The starting design is a 123-residue nanobody (VHH) that sits across helix, strand and loop residues of its target, 5-formyltetrahydrofolate cyclo-ligase from a Deltaproteobacteria bacterium. All structures and binding effects here are model predictions, and experiments might show otherwise.

Target sequence: MADTKAEWRERLQRARRSIDMGTRREAGADVVARLARLREFIGARSVLLYASLGAELDVHALARAAWHARKDVYRPASAEPPPTWVRDDSSPSEPSIEEPLAAGARDVPEGAASSERFALPILLIAPGVGFDAFGRRLGRGRGYYDRAIAALRDAGDVVIVGVAYDAQVVDALPQDPWDQRVDLVVTERRVLVPKPSPHCDPSRPAREEVRDDR

Starting design: QVQLQESGGGLVQAGGSLRLSCTASGRTGGIRAMGWFRQAPGKDREFVAAIYSFDGSTDNAGSVKGRFTISRDNAKNTVYLQMNSLKPEDTAVYYCAARRGRPSRRPEDFEYWGQGTQVTVSS

Backbone model:
Amino acid sequence: MADTKAEWRERLQRARRSIDMGTRREAGADVVARLARLREFIGARSVLLYASLGAELDVHALARAAWHARKDVYRPASAEPPPTWVRDDSSPSEPSIEEPLAAGARDVPEGAASSERFALPILLIAPGVGFDAFGRRLGRGRGYYDRAIAALRDAGDVVIVGVAYDAQVVDALPQDPWDQRVDLVVTERRVLVPKPSPHCDPSRPAREEVRDDR
Amino acid sequence: QVQLQESGGGLVQAGGSLRLSCTASGRTGGIRAMGWFRQAPGKDREFVAAIYSFDGSTDNAGSVKGRFTISRDNAKNTVYLQMNSLKPEDTAVYYCAARRGRPSRRPEDFEYWGQGTQVTVSS
């Protein structure tokens, strides 16, 4: 029997927690440097950047790079679904990125067209408990980023980058039909360009998805 | 689910030109790389050109460099392949392909494929 999402979450969260603080800081710095060199970062007008929780890779320093390059930076308005975003208007010379985003003054207007809501193209930096070679993302089970990714892809030009420690990247994760894949995975060791689904066969005409059979 | 529809193939004399079009429809919001592959009878599918909509960069196979130009109309979700100075060895079925994220030259990296359009270059 293949491992369940719950079993993978427990295994990968334990592996992440075992990484000492010095190694976590070095990994965060390495990932930020890799992210800042991506052609997708260089070309983005909007950067949507998570606030790290617990042992999650800390990439907060990317916001300063984004502000220096005069990009708009957004953060989750709430940890609770549905996902909403607030603009972080800190200037490149201002140090504060850890203060709570001001309500209202930085809110993206509800119901705005995607171009009015975020300047395109959009780069989303997404956390996860795990990632695999196909761009699957294992989250904490709430579906927050699956909903966020789907909405952003419907709204326009977006690239989704999953970030994690390299130990959180595995060969294959279980998948539900609603799960959203990322376009790149970045770790302290590499940039991984995901393979397409194993059920995509370029020698065949376009057709409906085939269910997995055992 | 993304559908790709090619058009513009046909018969042309050597030295002539054709323009292929490929329109993407369906759930296209995450598609960022589109391109063209071709397959001559008895040969493997070969990379022709690709465009990355995120930054507008293009990549052309050496065999078509300087003769073929790929471009994209973002408003129409349509990619074009302008083929100039056509040679008989360009004769093939041309397939439009698309994927999320960065472009690739490998057919197995593309998730979506059109049905193909025949290009025949007579001597």

Numbering is sequential along each chain, following no antibody scheme. The binder's first recognition loop, CDR1, lies against target Gly156 to Val158. CDR2 meets target Arg39, Glu40 and an adjoining nonpolar patch, while CDR3 reaches target Glu40, Arg153 and the loop around Pro196. Each candidate is made from the best design so far, called the template, and compared with it.

## Candidate 1: position 111

With arginine in place of binder Glu111, predicted affinity falls below the template's. The glutamate, in CDR3, rests against target Pro196 and Cys200. A longer, positive side chain may fit there poorly, but the candidate cannot be placed reliably, so its contacts are unknown.

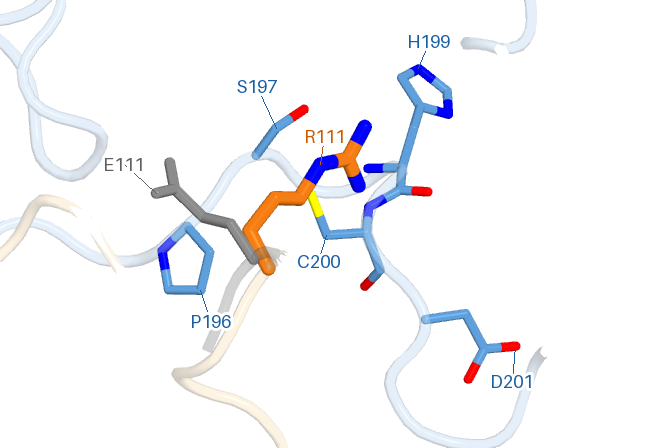
Arginine (orange) in place of binder Glu111 (gray), laid onto the template's pose, with target Pro196, Cys200 and neighbors in blue. Only one of the repeated predictions is pictured each time, with dashes for its possible hydrogen bonds; only those that persist from model to model count as bonds in the text.

## Candidate 2: position 102

Serine in place of binder Arg102 merits a look because it impairs predicted binding. The arginine forms a salt bridge with target Glu40 and lies against Leu184. The new arrangement is uncertain, but serine lacks both the charge and the reach.

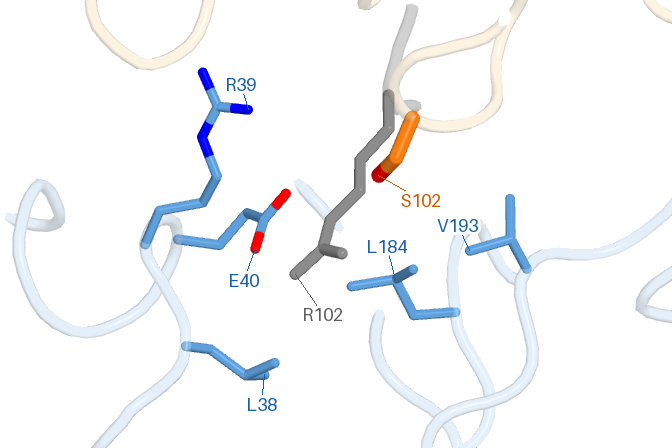
Serine in place of binder Arg102, overlaid on the template near target Glu40 and Leu184.

## Candidate 3: position 55

Modelling tyrosine in place of binder Asp55 suggests poorer binding. No dependable pose emerges, but a neutral ring cannot reproduce the aspartate's salt bridge to target Arg39, a likely cause of the loss.

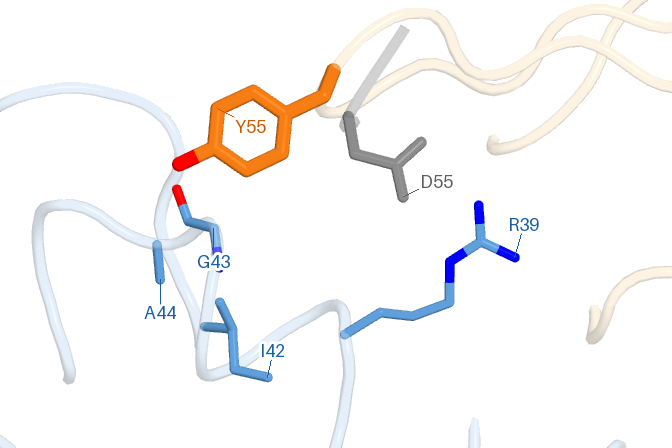
Tyrosine in place of binder Asp55, overlaid on the template near target Arg39 and Gly43.

## Candidate 4: positions 53 and 111

Aspartates in place of binder Ser53 and Glu111 render the nanobody less potent in predicted binding. Ser53 grazes target Asp157, so an acid there might be repelled, while a shorter side chain at 111 might lose target Pro196 and Cys200. The geometry is unresolved, and the effects cannot be separated.

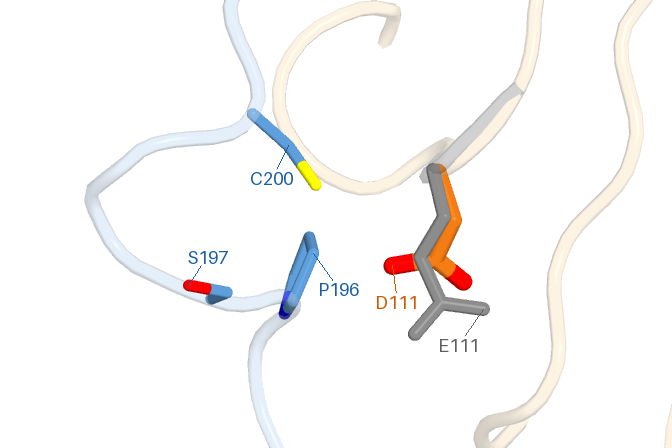
Aspartate in place of binder Glu111, overlaid on the template near target Pro196 and Cys200.

## Candidate 5: position 54

The binder with arginine in place of Phe54 is a weaker predicted hit than the template. The ring nestles among target Glu40, Gly43, Ala44, Pro121 and Val159. Where arginine settles is unclear, but this largely nonpolar patch probably accommodates a charge badly.

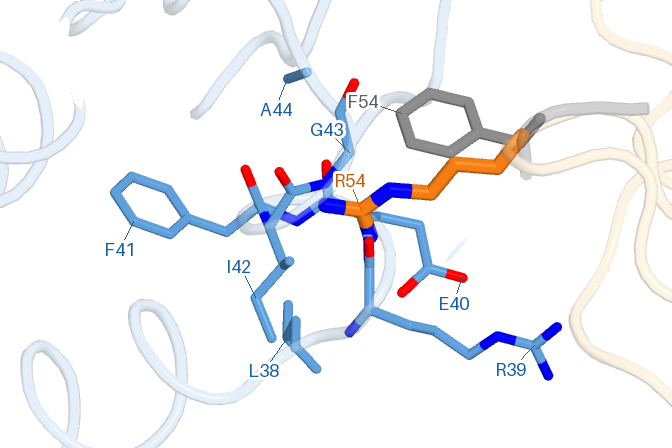
Arginine in place of binder Phe54, overlaid on the template near target Glu40, Gly43 and Ala44.

## Candidate 6: position 102

With leucine in place of Arg102, the binder's computed hold loosens, and its placement becomes doubtful. Leucine could in principle meet target Leu184 but cannot pair with Glu40. Together with the serine result, this suggests that the charge matters.

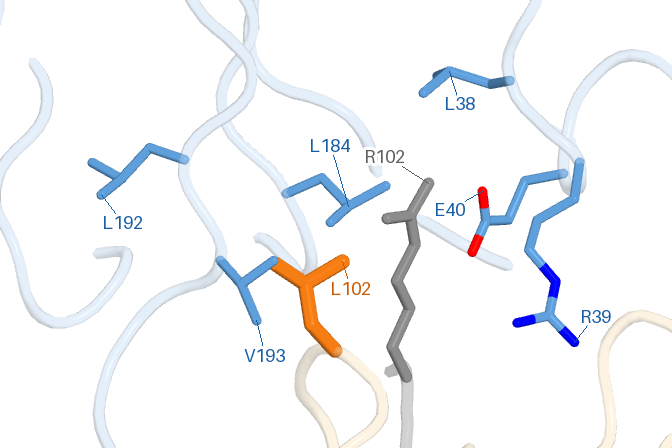
Leucine in place of binder Arg102, overlaid on the template near target Glu40 and Leu184.

## Candidate 7: positions 30 and 100

Alanine in place of binder Gly30, with serine in place of Arg100, leaves predicted affinity diminished. Gly30 brushes target Arg153, and Arg100 lies against it despite their like charges. Lost packing could outweigh relieved repulsion, although the pose is uncertain and either substitution could be responsible.

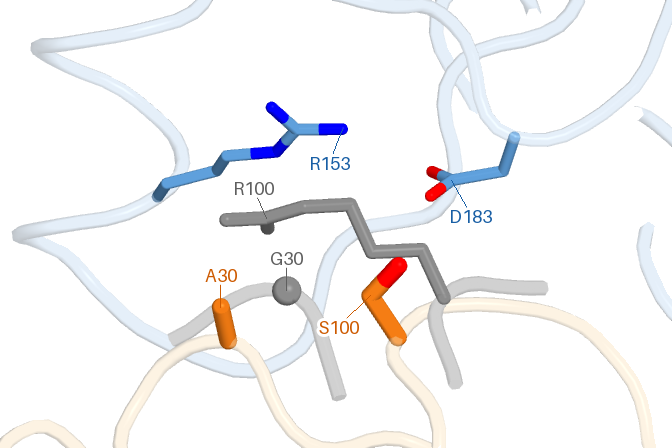
Serine in place of binder Arg100 and alanine in place of Gly30, with target Arg153 and Asp183.

## Candidate 8: position 110

Aspartate in place of binder Phe110 is of interest because it impairs modelled binding. The ring only skims target Pro196 and the candidate has no trustworthy pose, so contacts do not explain the result.

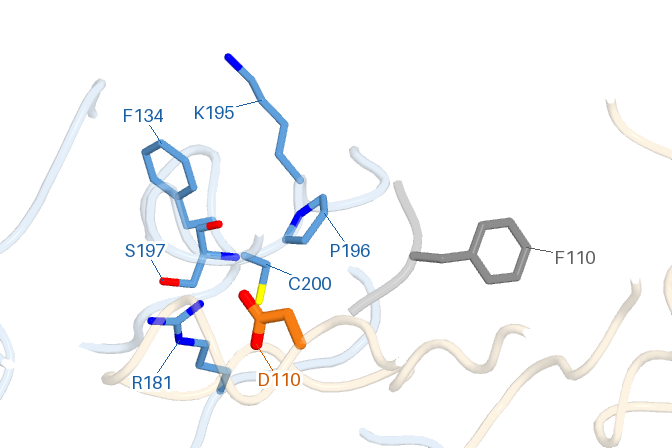
Aspartate in place of binder Phe110, overlaid on the template near target Lys195 and Pro196.

## Candidate 9: positions 29 and 53

Evaluating tyrosines in place of binder Gly29 and Ser53 points to poorer predicted binding. The small originals lightly touch target Arg153 and Asp157, respectively. Either ring might crowd the interface, though neither can be located with confidence.

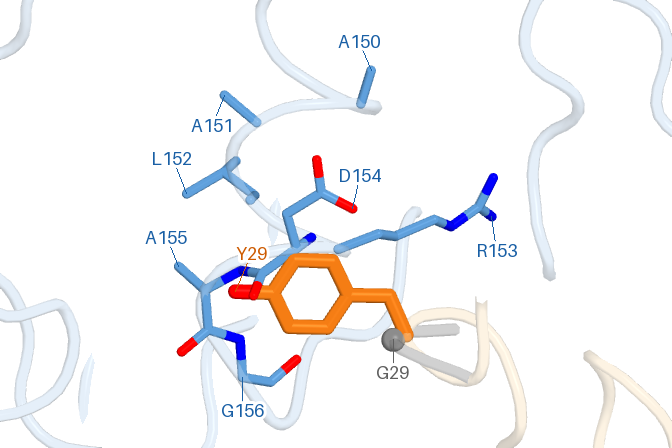
Tyrosine in place of binder Gly29, overlaid on the template near target Arg153 and Asp154.

## Candidate 10: positions 29 and 54

Glutamate in place of Gly29 and asparagine in place of Phe54 make the binder less potent in computed binding. The new contacts are undetermined. Losing the ring against target Pro121 and Val159 is a plausible cost, but the glutamate may also contribute.

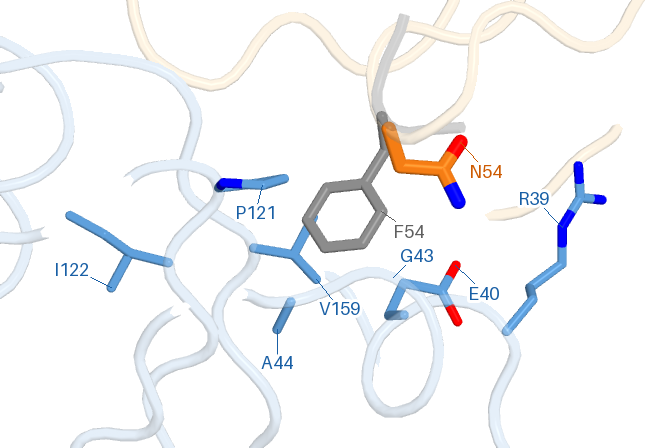
Asparagine in place of binder Phe54, overlaid on the template near target Ala44, Pro121 and Val159.

## Candidate 11: position 111

The binder with isoleucine in place of Glu111 is predicted to be a weaker hit, with no clear seat on the target. Target Pro196 and Cys200 might seem to invite a hydrophobic partner, so the glutamate's contacts alone do not explain its advantage.

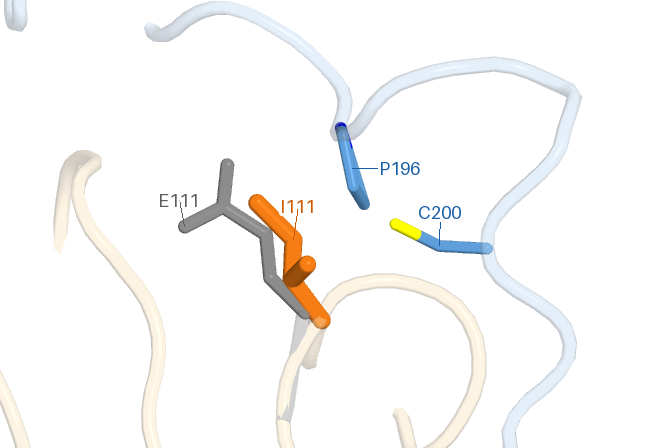
Isoleucine in place of binder Glu111, overlaid on the template near target Pro196 and Cys200.

## Candidate 12: position 52

With tryptophan in place of Tyr52, the binder's predicted grip slackens. Tyrosine leans on target Arg39 and Glu40 and hydrogen-bonds to the latter. Tryptophan's position is uncertain, but being bulkier and without a hydroxyl, it may disturb that fit.

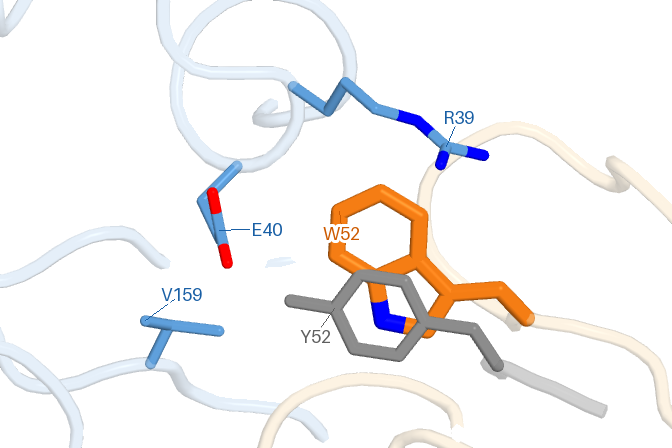
Tryptophan in place of binder Tyr52, with target Arg39, Glu40 and Val159.

## Candidate 13: positions 29 and 100

For alanine in place of binder Gly29 and asparagine in place of Arg100, expected affinity is lower than the template's. Both original residues touch target Arg153, the glycine only faintly. Asparagine may be too short to keep that contact, but the pose is doubtful and neither substitution is isolated.

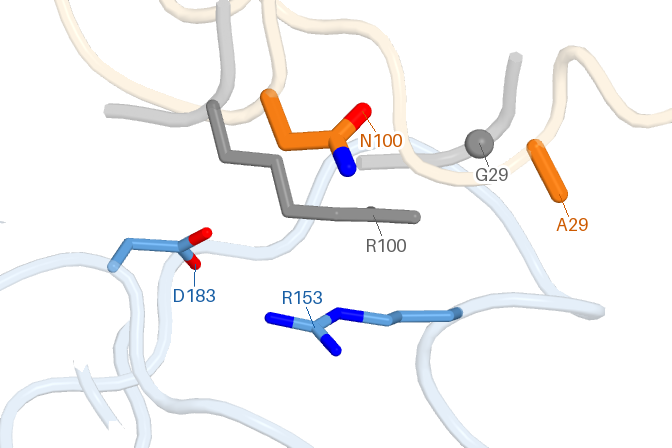
Alanine in place of binder Gly29 and asparagine in place of Arg100, with target Arg153 and Asp183.

## Candidate 14: position 100

Lysine in place of binder Arg100 deserves attention because it impairs predicted binding while keeping the charge. Arginines can stack through their flat guanidinium groups, so lysine may lose such packing with target Arg153. No reliable structure confirms this.

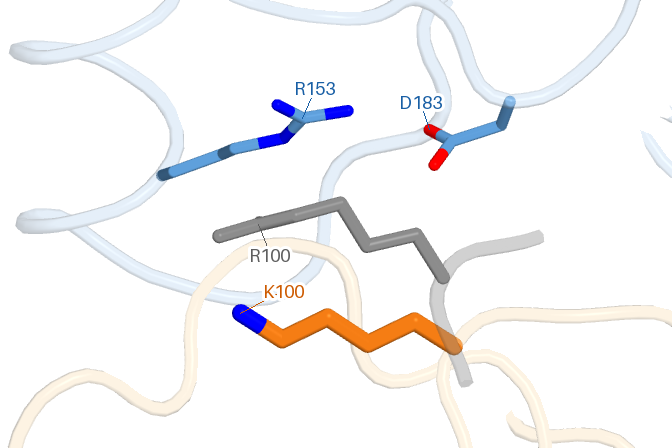
Lysine in place of binder Arg100, with target Arg153 and Asp183.

## Candidate 15: positions 32 and 107

Modelling asparagine in place of binder Arg32 and glycine in place of Pro107 suggests far better binding. In CDR1, Asn32 keeps the hydrogen bond to the backbone of target Val158. It gives up arginine's bond to the Gly156 backbone, its salt bridge with Asp157 and its packing against Asp157 and Val158. Binder position 107, in CDR3, makes no persistent contact before or after.

These losses do not explain the gain. The pose shifts, perhaps because a smaller side chain or a more flexible loop lets the binder settle differently, but neither substitution can be credited alone. Both enter the new template.

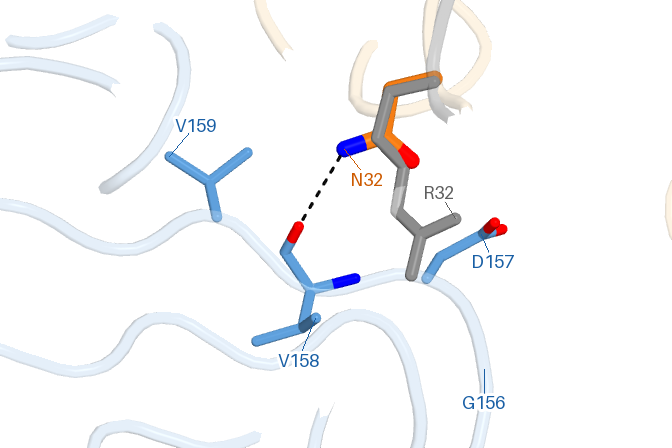
Asparagine in place of binder Arg32, with target Gly156 to Val159.

## Candidate 16: position 32

Isoleucine in place of Asn32 renders the binder more potent in predicted binding. The hydrogen bond to target Val158 gives way to packing against Asp157, and the pose moves again. Binder Gly30 gains a backbone-to-backbone hydrogen bond with target Arg153, binder Ser53 hydrogen-bonds to target Asp157, and binder Phe54 reaches target Val158. These neighboring gains probably outweigh the lost bond. The template now carries Ile32 and Gly107.

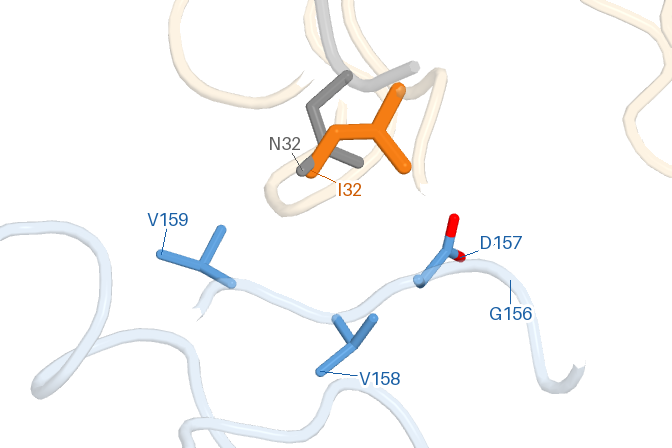
Isoleucine in place of binder Asn32, with target Gly156 to Val159.

## Candidate 17: position 100

The binder with glutamate in place of Arg100 is a far weaker predicted hit, and the template stands. An acid might be expected to attract target Arg153, yet no convincing pose results. As with lysine, losing arginine's particular packing may matter more than charge.

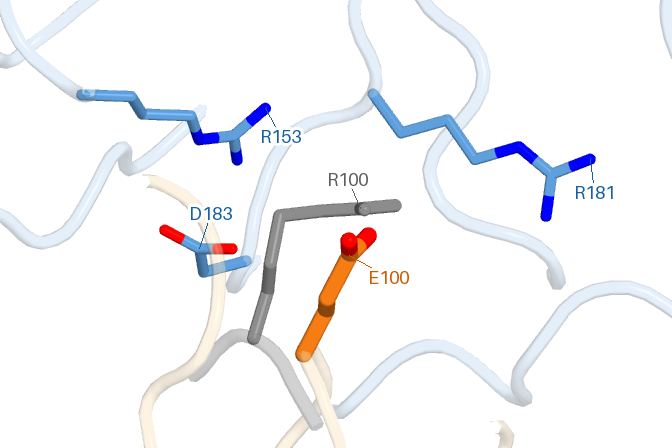
Glutamate in place of binder Arg100, overlaid on the template near target Arg153, Arg181 and Asp183.

## What the target wants

The best design is candidate 16, with isoleucine in place of Arg32 and glycine in place of Pro107. Its predicted binding is far better than the starting design's, and its interface is modelled with moderate confidence.

Final design: QVQLQESGGGLVQAGGSLRLSCTASGRTGGIIAMGWFRQAPGKDREFVAAIYSFDGSTDNAGSVKGRFTISRDNAKNTVYLQMNSLKPEDTAVYYCAARRGRPSRRGEDFEYWGQGTQVTVSS

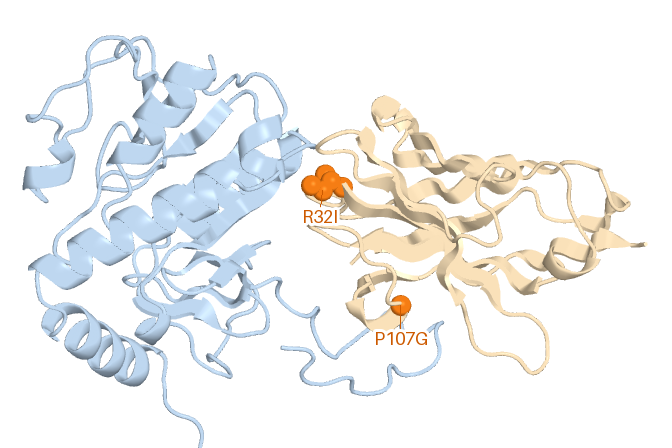
The final complex, with the target pale blue, the binder pale orange and the side chains that differ from the start as orange spheres.

The predictions favor complementary polar groups around target Arg39 and Glu40: binder Asp55 and Ser57 for the former, Tyr52 and Arg102 for the latter. They favor phenylalanine at binder position 54 for the nonpolar patch, arginine at 100 against target Arg153, and glutamate at 111 against target Pro196.

At binder position 32, with Gly107 present, they prefer nonpolar isoleucine, in a pose where small Gly30 and Ser53 form hydrogen bonds. That pose also pairs binder Arg106 with target Asp213, binder Glu108 with target Arg207, and binder Arg99 with the backbone of target Pro194, though no substitution tests these contacts.

The predictions disfavor removing the salt bridges to target Arg39 and Glu40, enlarging binder Tyr52, or exchanging binder Phe54 or Phe110 for polar residues. They also caution against judging by charge alone: the best design gives up a salt bridge to target Asp157 and keeps an arginine beside target Arg153.